Mutating a nanobody against a Chloroflexota response regulator

The starting design is a 118-residue nanobody that sits against helices and an adjoining loop of its target, a response regulator transcription factor from a Chloroflexota bacterium. All structures and binding outcomes here are computed predictions, not laboratory measurements.

Target sequence: MTVWCHTHSHIIQRHAIVPRRSRTDGLTGREVEILRRVTSGLTNRQLAEELGVSTRTIDAHLRSVYAKLGVKSRSAATRYAIEHHLV

Starting nanobody: EVKLVESGGGLVQPGGSLRLSCAASGFTSSINYMGWYRQTPGKQRDLVADIVSGEPPDYGDSVKGRFTISRDNTKNTVYLQMNSLKPEDTAVYYCAAVARGRIGTVYWGQGTQVTVSS

Here is the predicted structure of the unmutated complex.
Amino acid sequence: MTVWCHTHSHIIQRHAIVPRRSRTDGLTGREVEILRRVTSGLTNRQLAEELGVSTRTIDAHLRSVYAKLGVKSRSAATRYAIEHHLV
Amino acid sequence: EVKLVESGGGLVQPGGSLRLSCAASGFTSSINYMGWYRQTPGKQRDLVADIVSGEPPDYGDSVKGRFTISRDNTKNTVYLQMNSLKPEDTAVYYCAAVARGRIGTVYWGQGTQVTVSS
Repeated sequence: MTVWCHTHSHIIQRHAIVPRRSRTDGLTGREVEILRRVTSGLTNRQLAEELGVSTRTIDAHLRSVYAKLGVKSRSAATRYAIEHHLV
Repeated sequence: EVKLVESGGGLVQPGGSLRLSCAASGFTSSINYMGWYRQTPGKQRDLVADIVSGEPPDYGDSVKGRFTISRDNTKNTVYLQMNSLKPEDTAVYYCAAVARGRIGTVYWGQGTQVTVSS
């Protein structure tokens, strides 16, 4: 058995049903959708309405997005999205 | 037609000042974001300063204390006051804007050259 089965962290994943859609800077596809809408100025209520979830769910997604990007505000997230072509 | 028009670039000596303007027209909704970026040949665009609607301005580290961004919301115009200019500030300066509700679109101007040289 080789120590180098593959070069990235393929073992850290939880069960196979964990979303594997980390596409940009560690964001899932859902998180990218949310970031793009934040960048265009949608409020948490508008996001919740568009995505068919509660505002509490949107808040949780945004906390995850901000943590993954290393930012603390909507303006910082907006700047990040523009700089990294996520929009 | 949506359009961003930069003006105010030019040639200036080190220590000098310039004021850039970016006038946005043709937008059918309010503008959520306006910002200034700069680019030198062979390098990626760098953030200079920006404003997200309802938030204080933010600045790139290399320009803090020398540059001031301001926005006239009634005219959809953003300004960049550039003081204490250095040769390292030489670049093409681009205006960027994101309209409220326009998902996936960043508007860019054609750029204005700033040259800081003796």

Numbering runs sequentially along each chain, not by an antibody scheme, and residues belong to the nanobody unless marked as the target's. In CDR1, Asn32 hydrogen-bonds to the backbone of target Thr39. In CDR2, Val52 rests on target Ser75 and Thr78, while Asp50 and Asp58 form salt bridges with target Arg79. CDR3 lies along target Arg36 to Gly41, and Tyr33, Tyr37, Val98 and Val106 gather around target Ile82. Each step mutates the parent sequence, meaning the best design so far, and is compared with it.

1. How does predicted affinity change on mutating glycine 101 to threonine? Result: It falls sharply. Gly101 makes a backbone-to-backbone hydrogen bond with target Ser40, whereas the mutant cannot be placed reliably. A branched side chain may restrict the loop in this parent sequence.

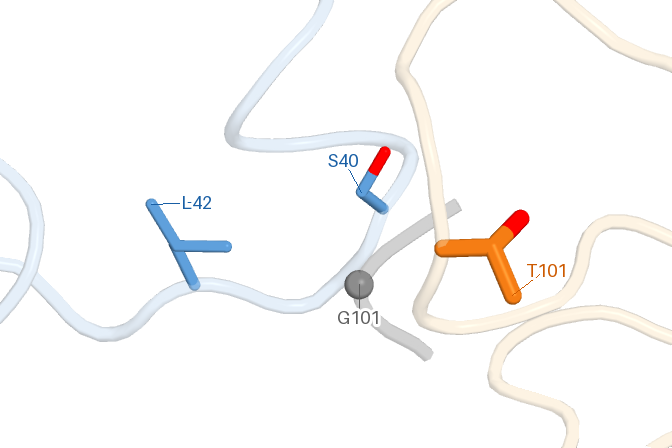
Glycine 101 (gray) to threonine (orange), beside target Ser40 and Leu42 (blue). The close-ups each come from a single predicted structure, whose polar contacts are dashed; only those that persist from model to model count as bonds in the text.

2. If we mutate asparagine 32 to histidine and glutamate 55 to tyrosine, do we lose predicted affinity? Result: No, we gain it, and this becomes the parent sequence. His32 still lies against target Ser40 and Gly41 but gives up the hydrogen bond to target Thr39. Tyr55 touches target Ser75, as glutamate does. These contacts do not explain the gain, and neither mutation can be credited alone.

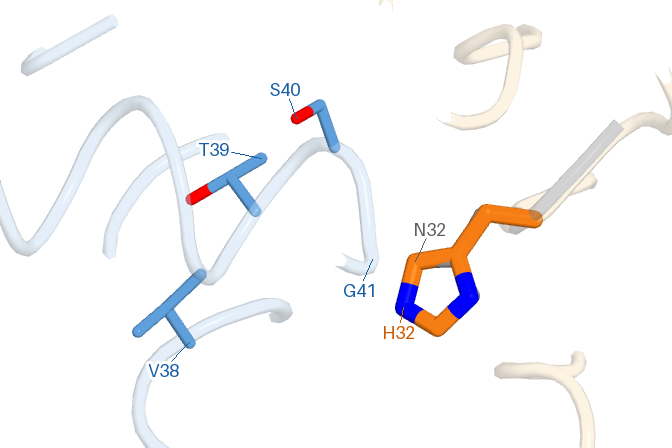
Asparagine 32 to histidine near target Thr39 to Gly41, with the old binder overlaid on the new pose.

3. Do histidine 32 to asparagine and valine 98 to isoleucine undermine the parent sequence's predicted binding? Result: Yes, severely. In the parent sequence, His32 meets target Ser40 and Gly41, and Val98 meets target Ser40 and Ile82. The mutant has no dependable structure on the target to show why such modest changes cost so much.

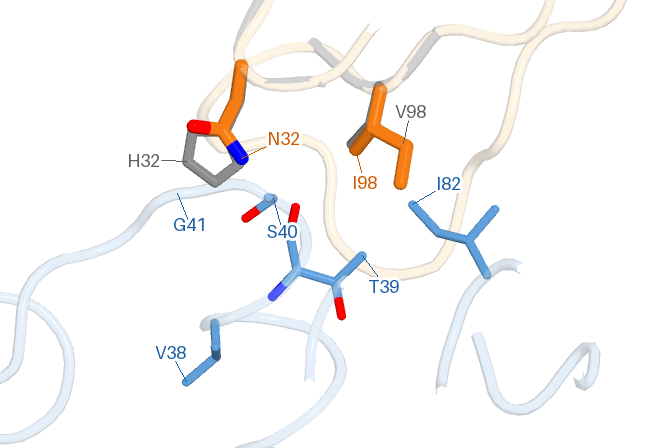
Histidine 32 to asparagine and valine 98 to isoleucine, overlaid on the earlier pose near target Ser40 and Ile82.

4. Do valine 98 to asparagine and arginine 100 to threonine make the nanobody stick better? Result: No, predicted binding is far worse. The nanobody shifts, and Asn98 loses target Ile82 and only grazes target Thr39 and Ser40. Position 100 trades its hydrogen bond to target Gly41 for a backbone bond to target Ser40. Lost hydrophobic packing at 98 may contribute.

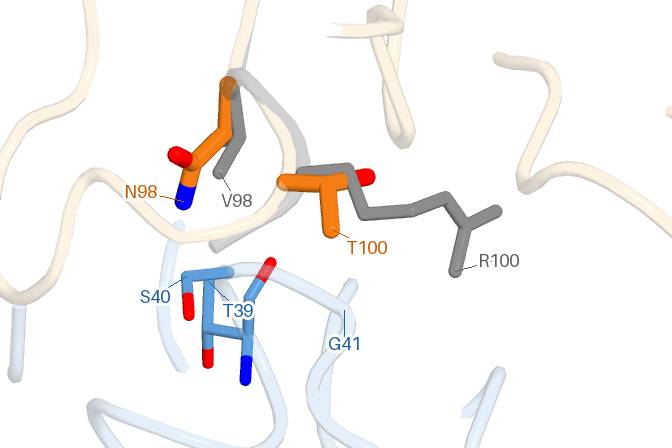
Valine 98 to asparagine and arginine 100 to threonine near target Thr39 to Gly41, with the old binder overlaid on the new pose.

5. What happens to predicted affinity with proline 56 to valine, valine 98 to threonine and arginine 102 to asparagine? Result: It falls. Positions 56 and 102 keep their contacts. Thr98 hydrogen-bonds to the backbone of target Thr39 but leaves target Ser40 and Ile82, and neighbouring CDR3 hydrogen bonds rearrange. Threonine resembles valine in shape, so its polarity may be a poor match here, though the mutation is not isolated.

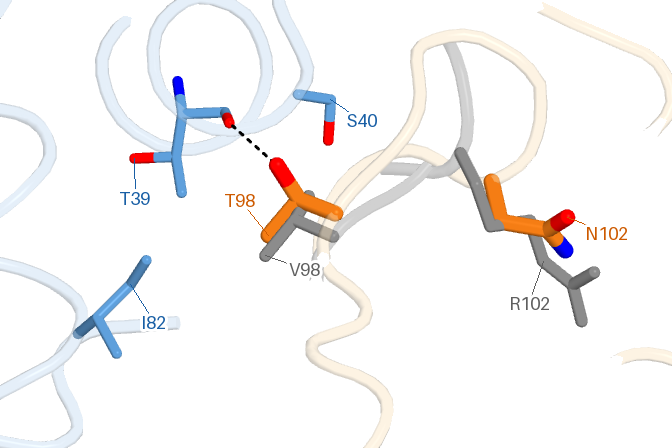
Valine 98 to threonine and arginine 102 to asparagine, with target Thr39, Ser40 and Ile82.

6. If we mutate histidine 32 to asparagine, valine 52 to serine and arginine 100 to lysine, do we lose predicted affinity? Result: Yes, a great deal, and no reliable complex emerges. Serine may pack less well than Val52 on target Ser75, Thr78 and Arg79, and lysine may miss Arg100's hydrogen bond to target Gly41. The three effects cannot be separated.

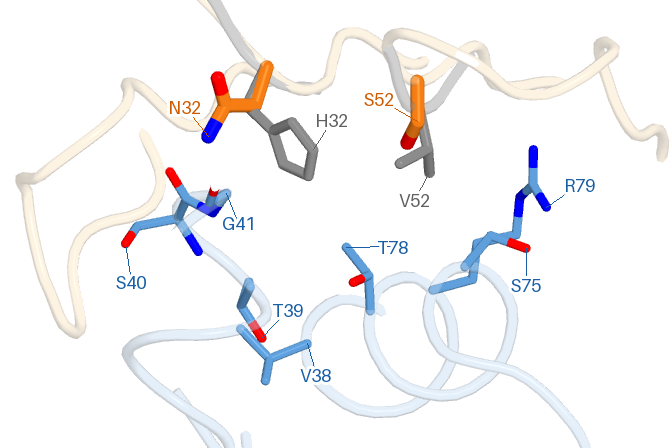
Histidine 32 to asparagine and valine 52 to serine, overlaid on the earlier pose near target Ser40, Ser75 and Thr78.

7. Does valine 52 to tyrosine undermine the parent sequence's predicted binding? Result: Yes, greatly. Tyr52 gains a hydrogen bond to target Arg74 but no longer touches target Arg79. That arginine also loses packing from Asp50 and a backbone hydrogen bond from Pro56, while gaining Leu47. In this sequence, accommodating the ring may cost more than its new contacts return.

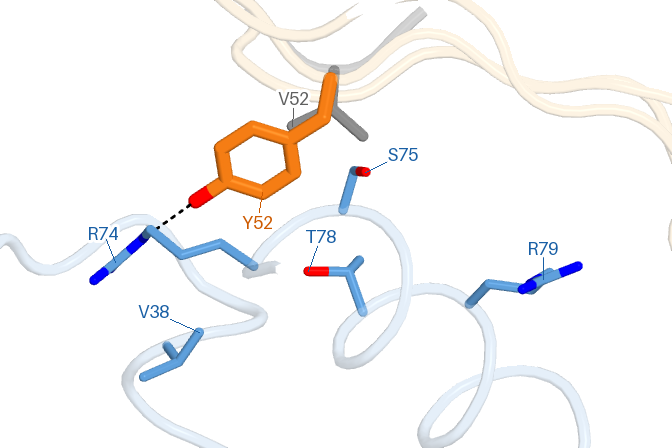
Valine 52 to tyrosine, with target Arg74, Ser75, Thr78 and Arg79.

8. Do histidine 32 to asparagine, valine 52 to tyrosine and valine 98 to isoleucine make the nanobody stick better? Result: Yes, predicted binding improves, and all three enter the parent sequence. Tyr52 hydrogen-bonds to target Arg74 and the backbone of target Val38. Asn32 regains its bond to target Thr39, which the larger Ile98 also reaches while keeping target Ser40 and Ile82. These are the losing mutations of steps 3 and 7 combined, so they appear to depend on one another for their fit.

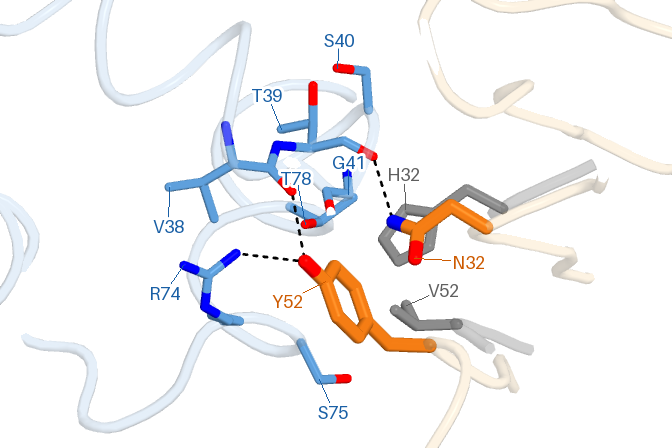
Valine 52 to tyrosine and histidine 32 to asparagine, with target Val38, Thr39 and Arg74.

9. How does predicted affinity respond to isoleucine 103 to leucine? Result: It falls steeply. Ile103 rests against target Arg36 and Arg37, while the mutant's placement is uncertain. The two side chains share size and hydrophobicity, which suggests that the position of the branch matters.

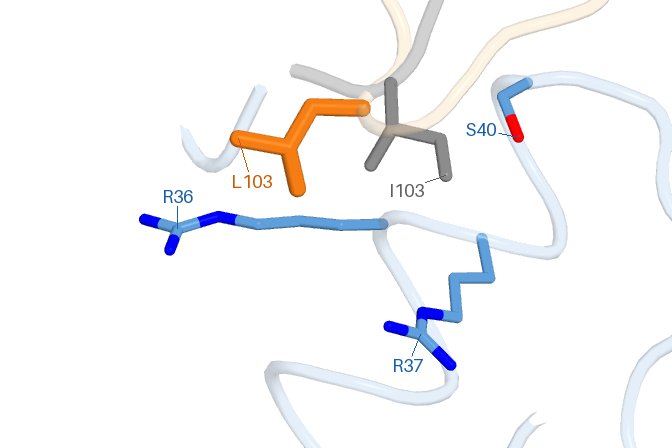
Isoleucine 103 to leucine, with target Arg36, Arg37 and Ser40.

10. If we mutate asparagine 32 to glycine, isoleucine 98 to tyrosine and arginine 100 to leucine, do we lose predicted affinity? Result: Yes, heavily, and the mutant finds no convincing position. Glycine and leucine cannot supply the side-chain hydrogen bonds to the backbone of target Thr39 and Gly41. Tyrosine may also be too bulky beside target Ile82.

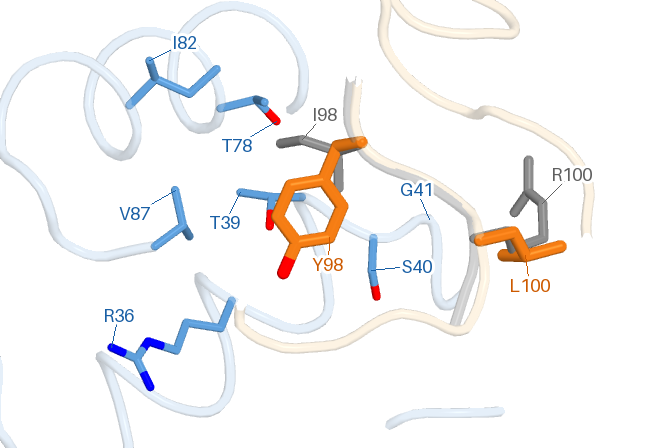
Isoleucine 98 to tyrosine and arginine 100 to leucine, overlaid on the earlier pose near target Thr39, Gly41 and Ile82.

11. Does glycine 101 to threonine undermine the current parent sequence? Result: No, predicted binding keeps pace, though the mutation is not carried forward. Thr101 still bonds to target Ser40 through its backbone. Ile103 loses its packing, but new contacts may compensate, including a salt bridge from Arg102 to target Glu50 and a bond from Gly104 to target Ser40. Comparison with step 1 shows that a mutation's cost depends on the surrounding sequence.

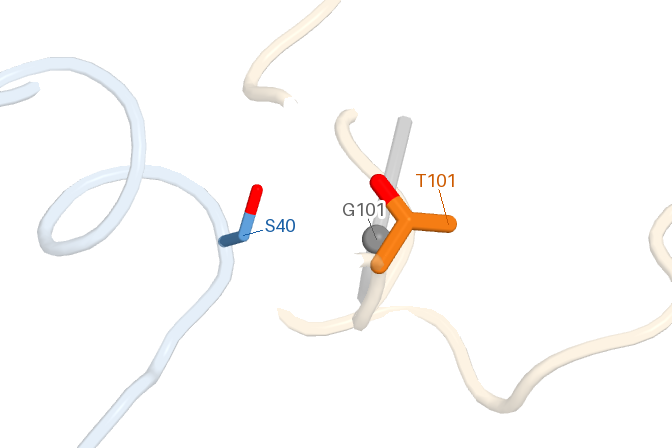
Glycine 101 to threonine, beside target Ser40.

12. Do tyrosine 52 to valine and glycine 104 to aspartate make the nanobody stick better? Result: No, predicted binding is much worse, with no trustworthy pose. Valine cannot make Tyr52's hydrogen bonds to target Val38 and Arg74. Aspartate adds bulk and charge where Gly104 just brushes target Arg36 and Val87. Either mutation could be responsible.

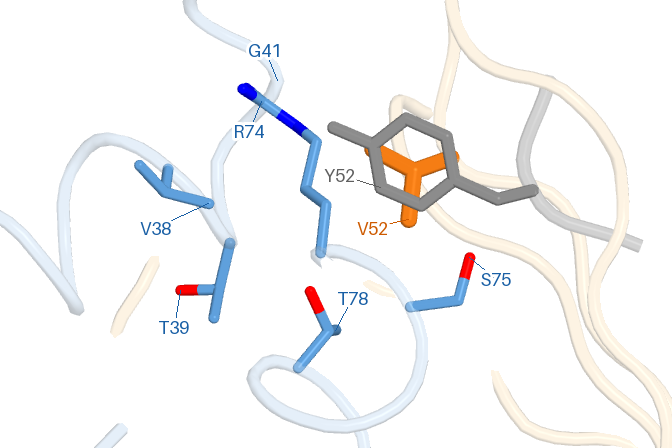
Tyrosine 52 to valine, with target Val38, Arg74, Ser75 and Thr78.

13. What does aspartate 58 to asparagine do to predicted affinity? Result: It rises, and Asn58 joins the parent sequence. The side chain loses its salt bridge with target Arg79 but stays against it. Arg100 trades its bond to target Gly41 for packing on target Leu42, and the backbones of Ile103 and Gly104 gain bonds to target Arg36 and Ser40, respectively. Asp50 still pairs with target Arg79, so a second negative charge may be unnecessary.

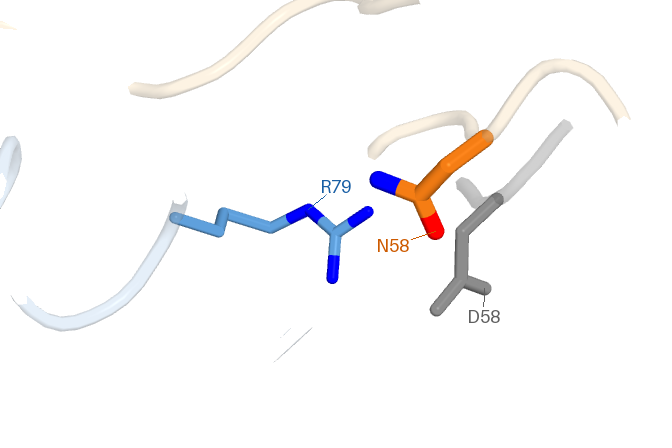
Aspartate 58 to asparagine, beside target Arg79.

14. If we mutate asparagine 32 to leucine, tyrosine 52 to valine and tyrosine 55 to glutamate, do we lose predicted affinity? Result: Yes, by a wide margin. Positions 32 and 52 lose their hydrogen bonds to target Val38, Thr39 and Arg74, and Ile98 leaves target Thr39 and Ser40. New bonds, including one from Glu55 to target Ser75, apparently cannot compensate.

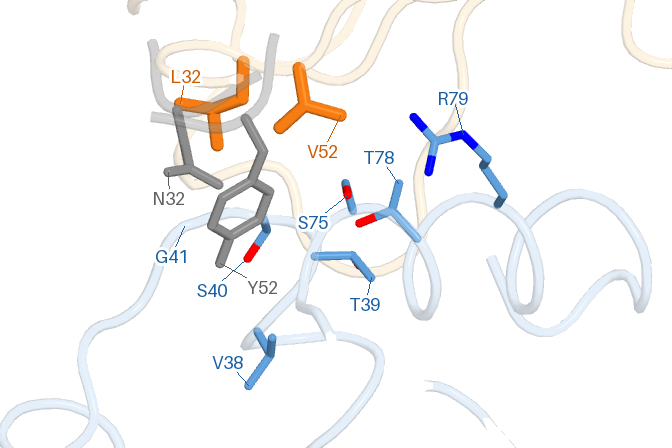
Tyrosine 52 to valine and asparagine 32 to leucine, with target Val38, Thr39, Ser40 and Ser75.

15. Does tyrosine 52 to leucine undermine the parent sequence's predicted binding? Result: Yes, badly. Leu52 still touches target Ser75 and Thr78 but loses target Val38 and Arg74, and several other contacts shift. This single mutation suggests that hydrophobic bulk cannot replace tyrosine's reach and hydroxyl in this sequence.

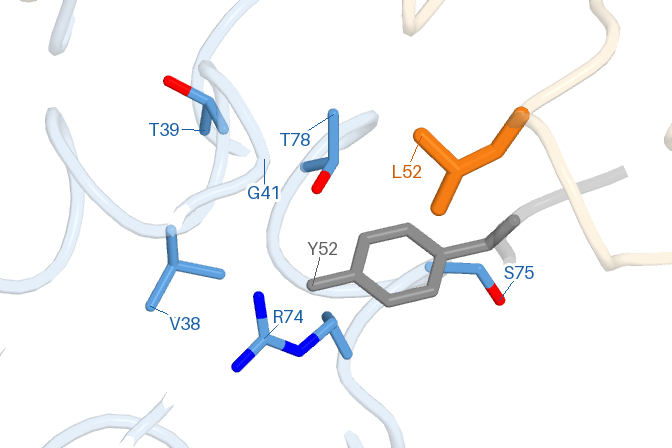
Tyrosine 52 to leucine, with target Val38, Arg74, Ser75 and Thr78.

16. Do tyrosine 33 to aspartate, asparagine 58 to serine and arginine 102 to serine make the nanobody stick better? Result: No, predicted binding is far weaker, and the complex is uncertain. Tyr33 covers target Thr78 and Ile82, where a small charged residue probably fits poorly. Shortening Asn58 beside target Arg79 may also matter, while Arg102 has only a glancing contact to lose.

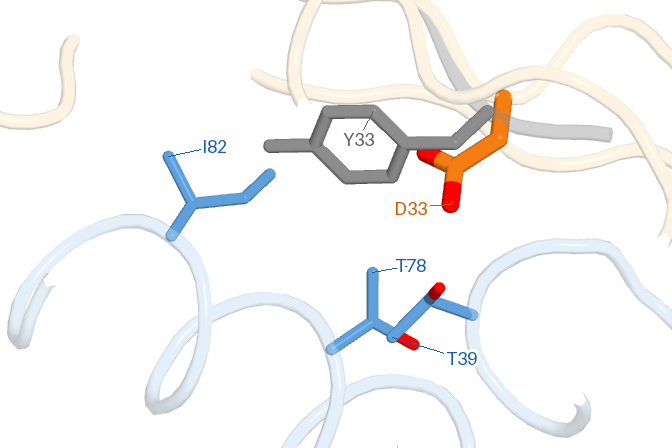
Tyrosine 33 to aspartate, overlaid on the earlier pose near target Thr78 and Ile82.

17. How does predicted affinity change with isoleucine 98 to glutamine? Result: It drops sharply, leaving no reliable placement. Ile98 sits against target Thr39, Ser40 and Ile82. A flexible polar side chain probably fills that space poorly, consistent with steps 4 and 5.

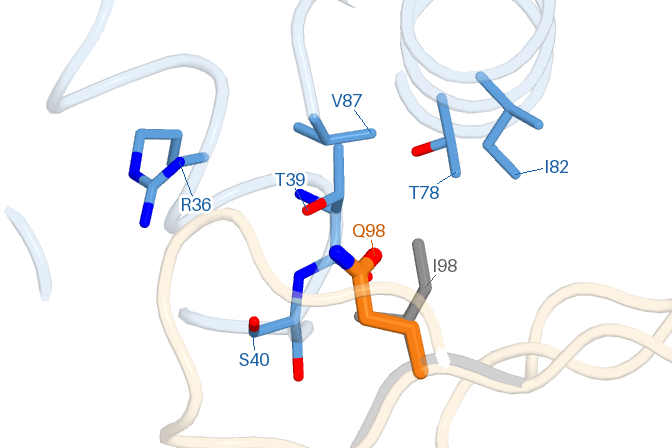
Isoleucine 98 to glutamine, overlaid on the earlier pose near target Thr39, Ser40 and Ile82.

18. If we mutate tyrosine 52 to leucine, tyrosine 55 to glutamate and asparagine 58 to aspartate, do we lose predicted affinity? Result: Yes, the loss is large, and the mutant cannot be positioned with confidence. Leucine lacks the hydroxyl that bonds to target Val38 and Arg74, and is costly alone in step 15. Restoring acidic residues beside target Ser75 and Arg79 does not rescue it.

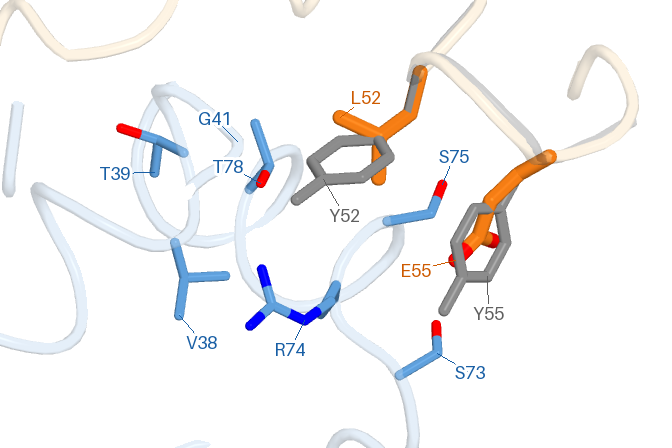
Tyrosine 52 to leucine and tyrosine 55 to glutamate, overlaid on the earlier pose near target Val38, Arg74 and Ser75.

The best design comes from step 13. It differs from the start by valine 52 to tyrosine, glutamate 55 to tyrosine, aspartate 58 to asparagine and valine 98 to isoleucine. Its interface is modelled confidently, and its predicted binding is far better than the starting design's.

Final nanobody: EVKLVESGGGLVQPGGSLRLSCAASGFTSSINYMGWYRQTPGKQRDLVADIYSGYPPNYGDSVKGRFTISRDNTKNTVYLQMNSLKPEDTAVYYCAAIARGRIGTVYWGQGTQVTVSS

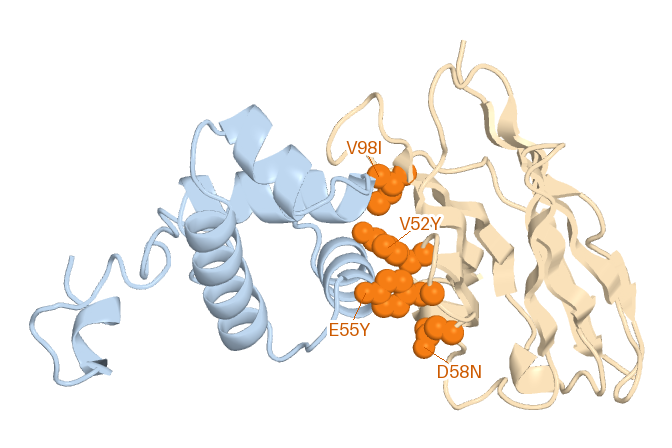
The final complex, with the target pale blue, the nanobody pale orange and side chains that differ from the start as orange spheres.

Against this target, the predictions favor Tyr52, Asn32 and Ile98 as a set: a long aromatic side chain bonding to target Val38 and Arg74, a small amide bonding to target Thr39, and a branched hydrophobic side chain against target Ile82. Tyr33, Tyr37 and Trp108 add aromatic cover around that target isoleucine. At target Arg79, they favor charged Asp50 accompanied by neutral Asn58. In CDR3, they prefer isoleucine to leucine at 103, against target Arg36 and Arg37, while nearby backbone groups bond to target Ser40. Tyr55 rests on target Ser75, though its own contribution is never isolated.

The predictions argue against polar residues at 98, smaller replacements for Tyr52 once its partners are present, and introducing Tyr52 without them.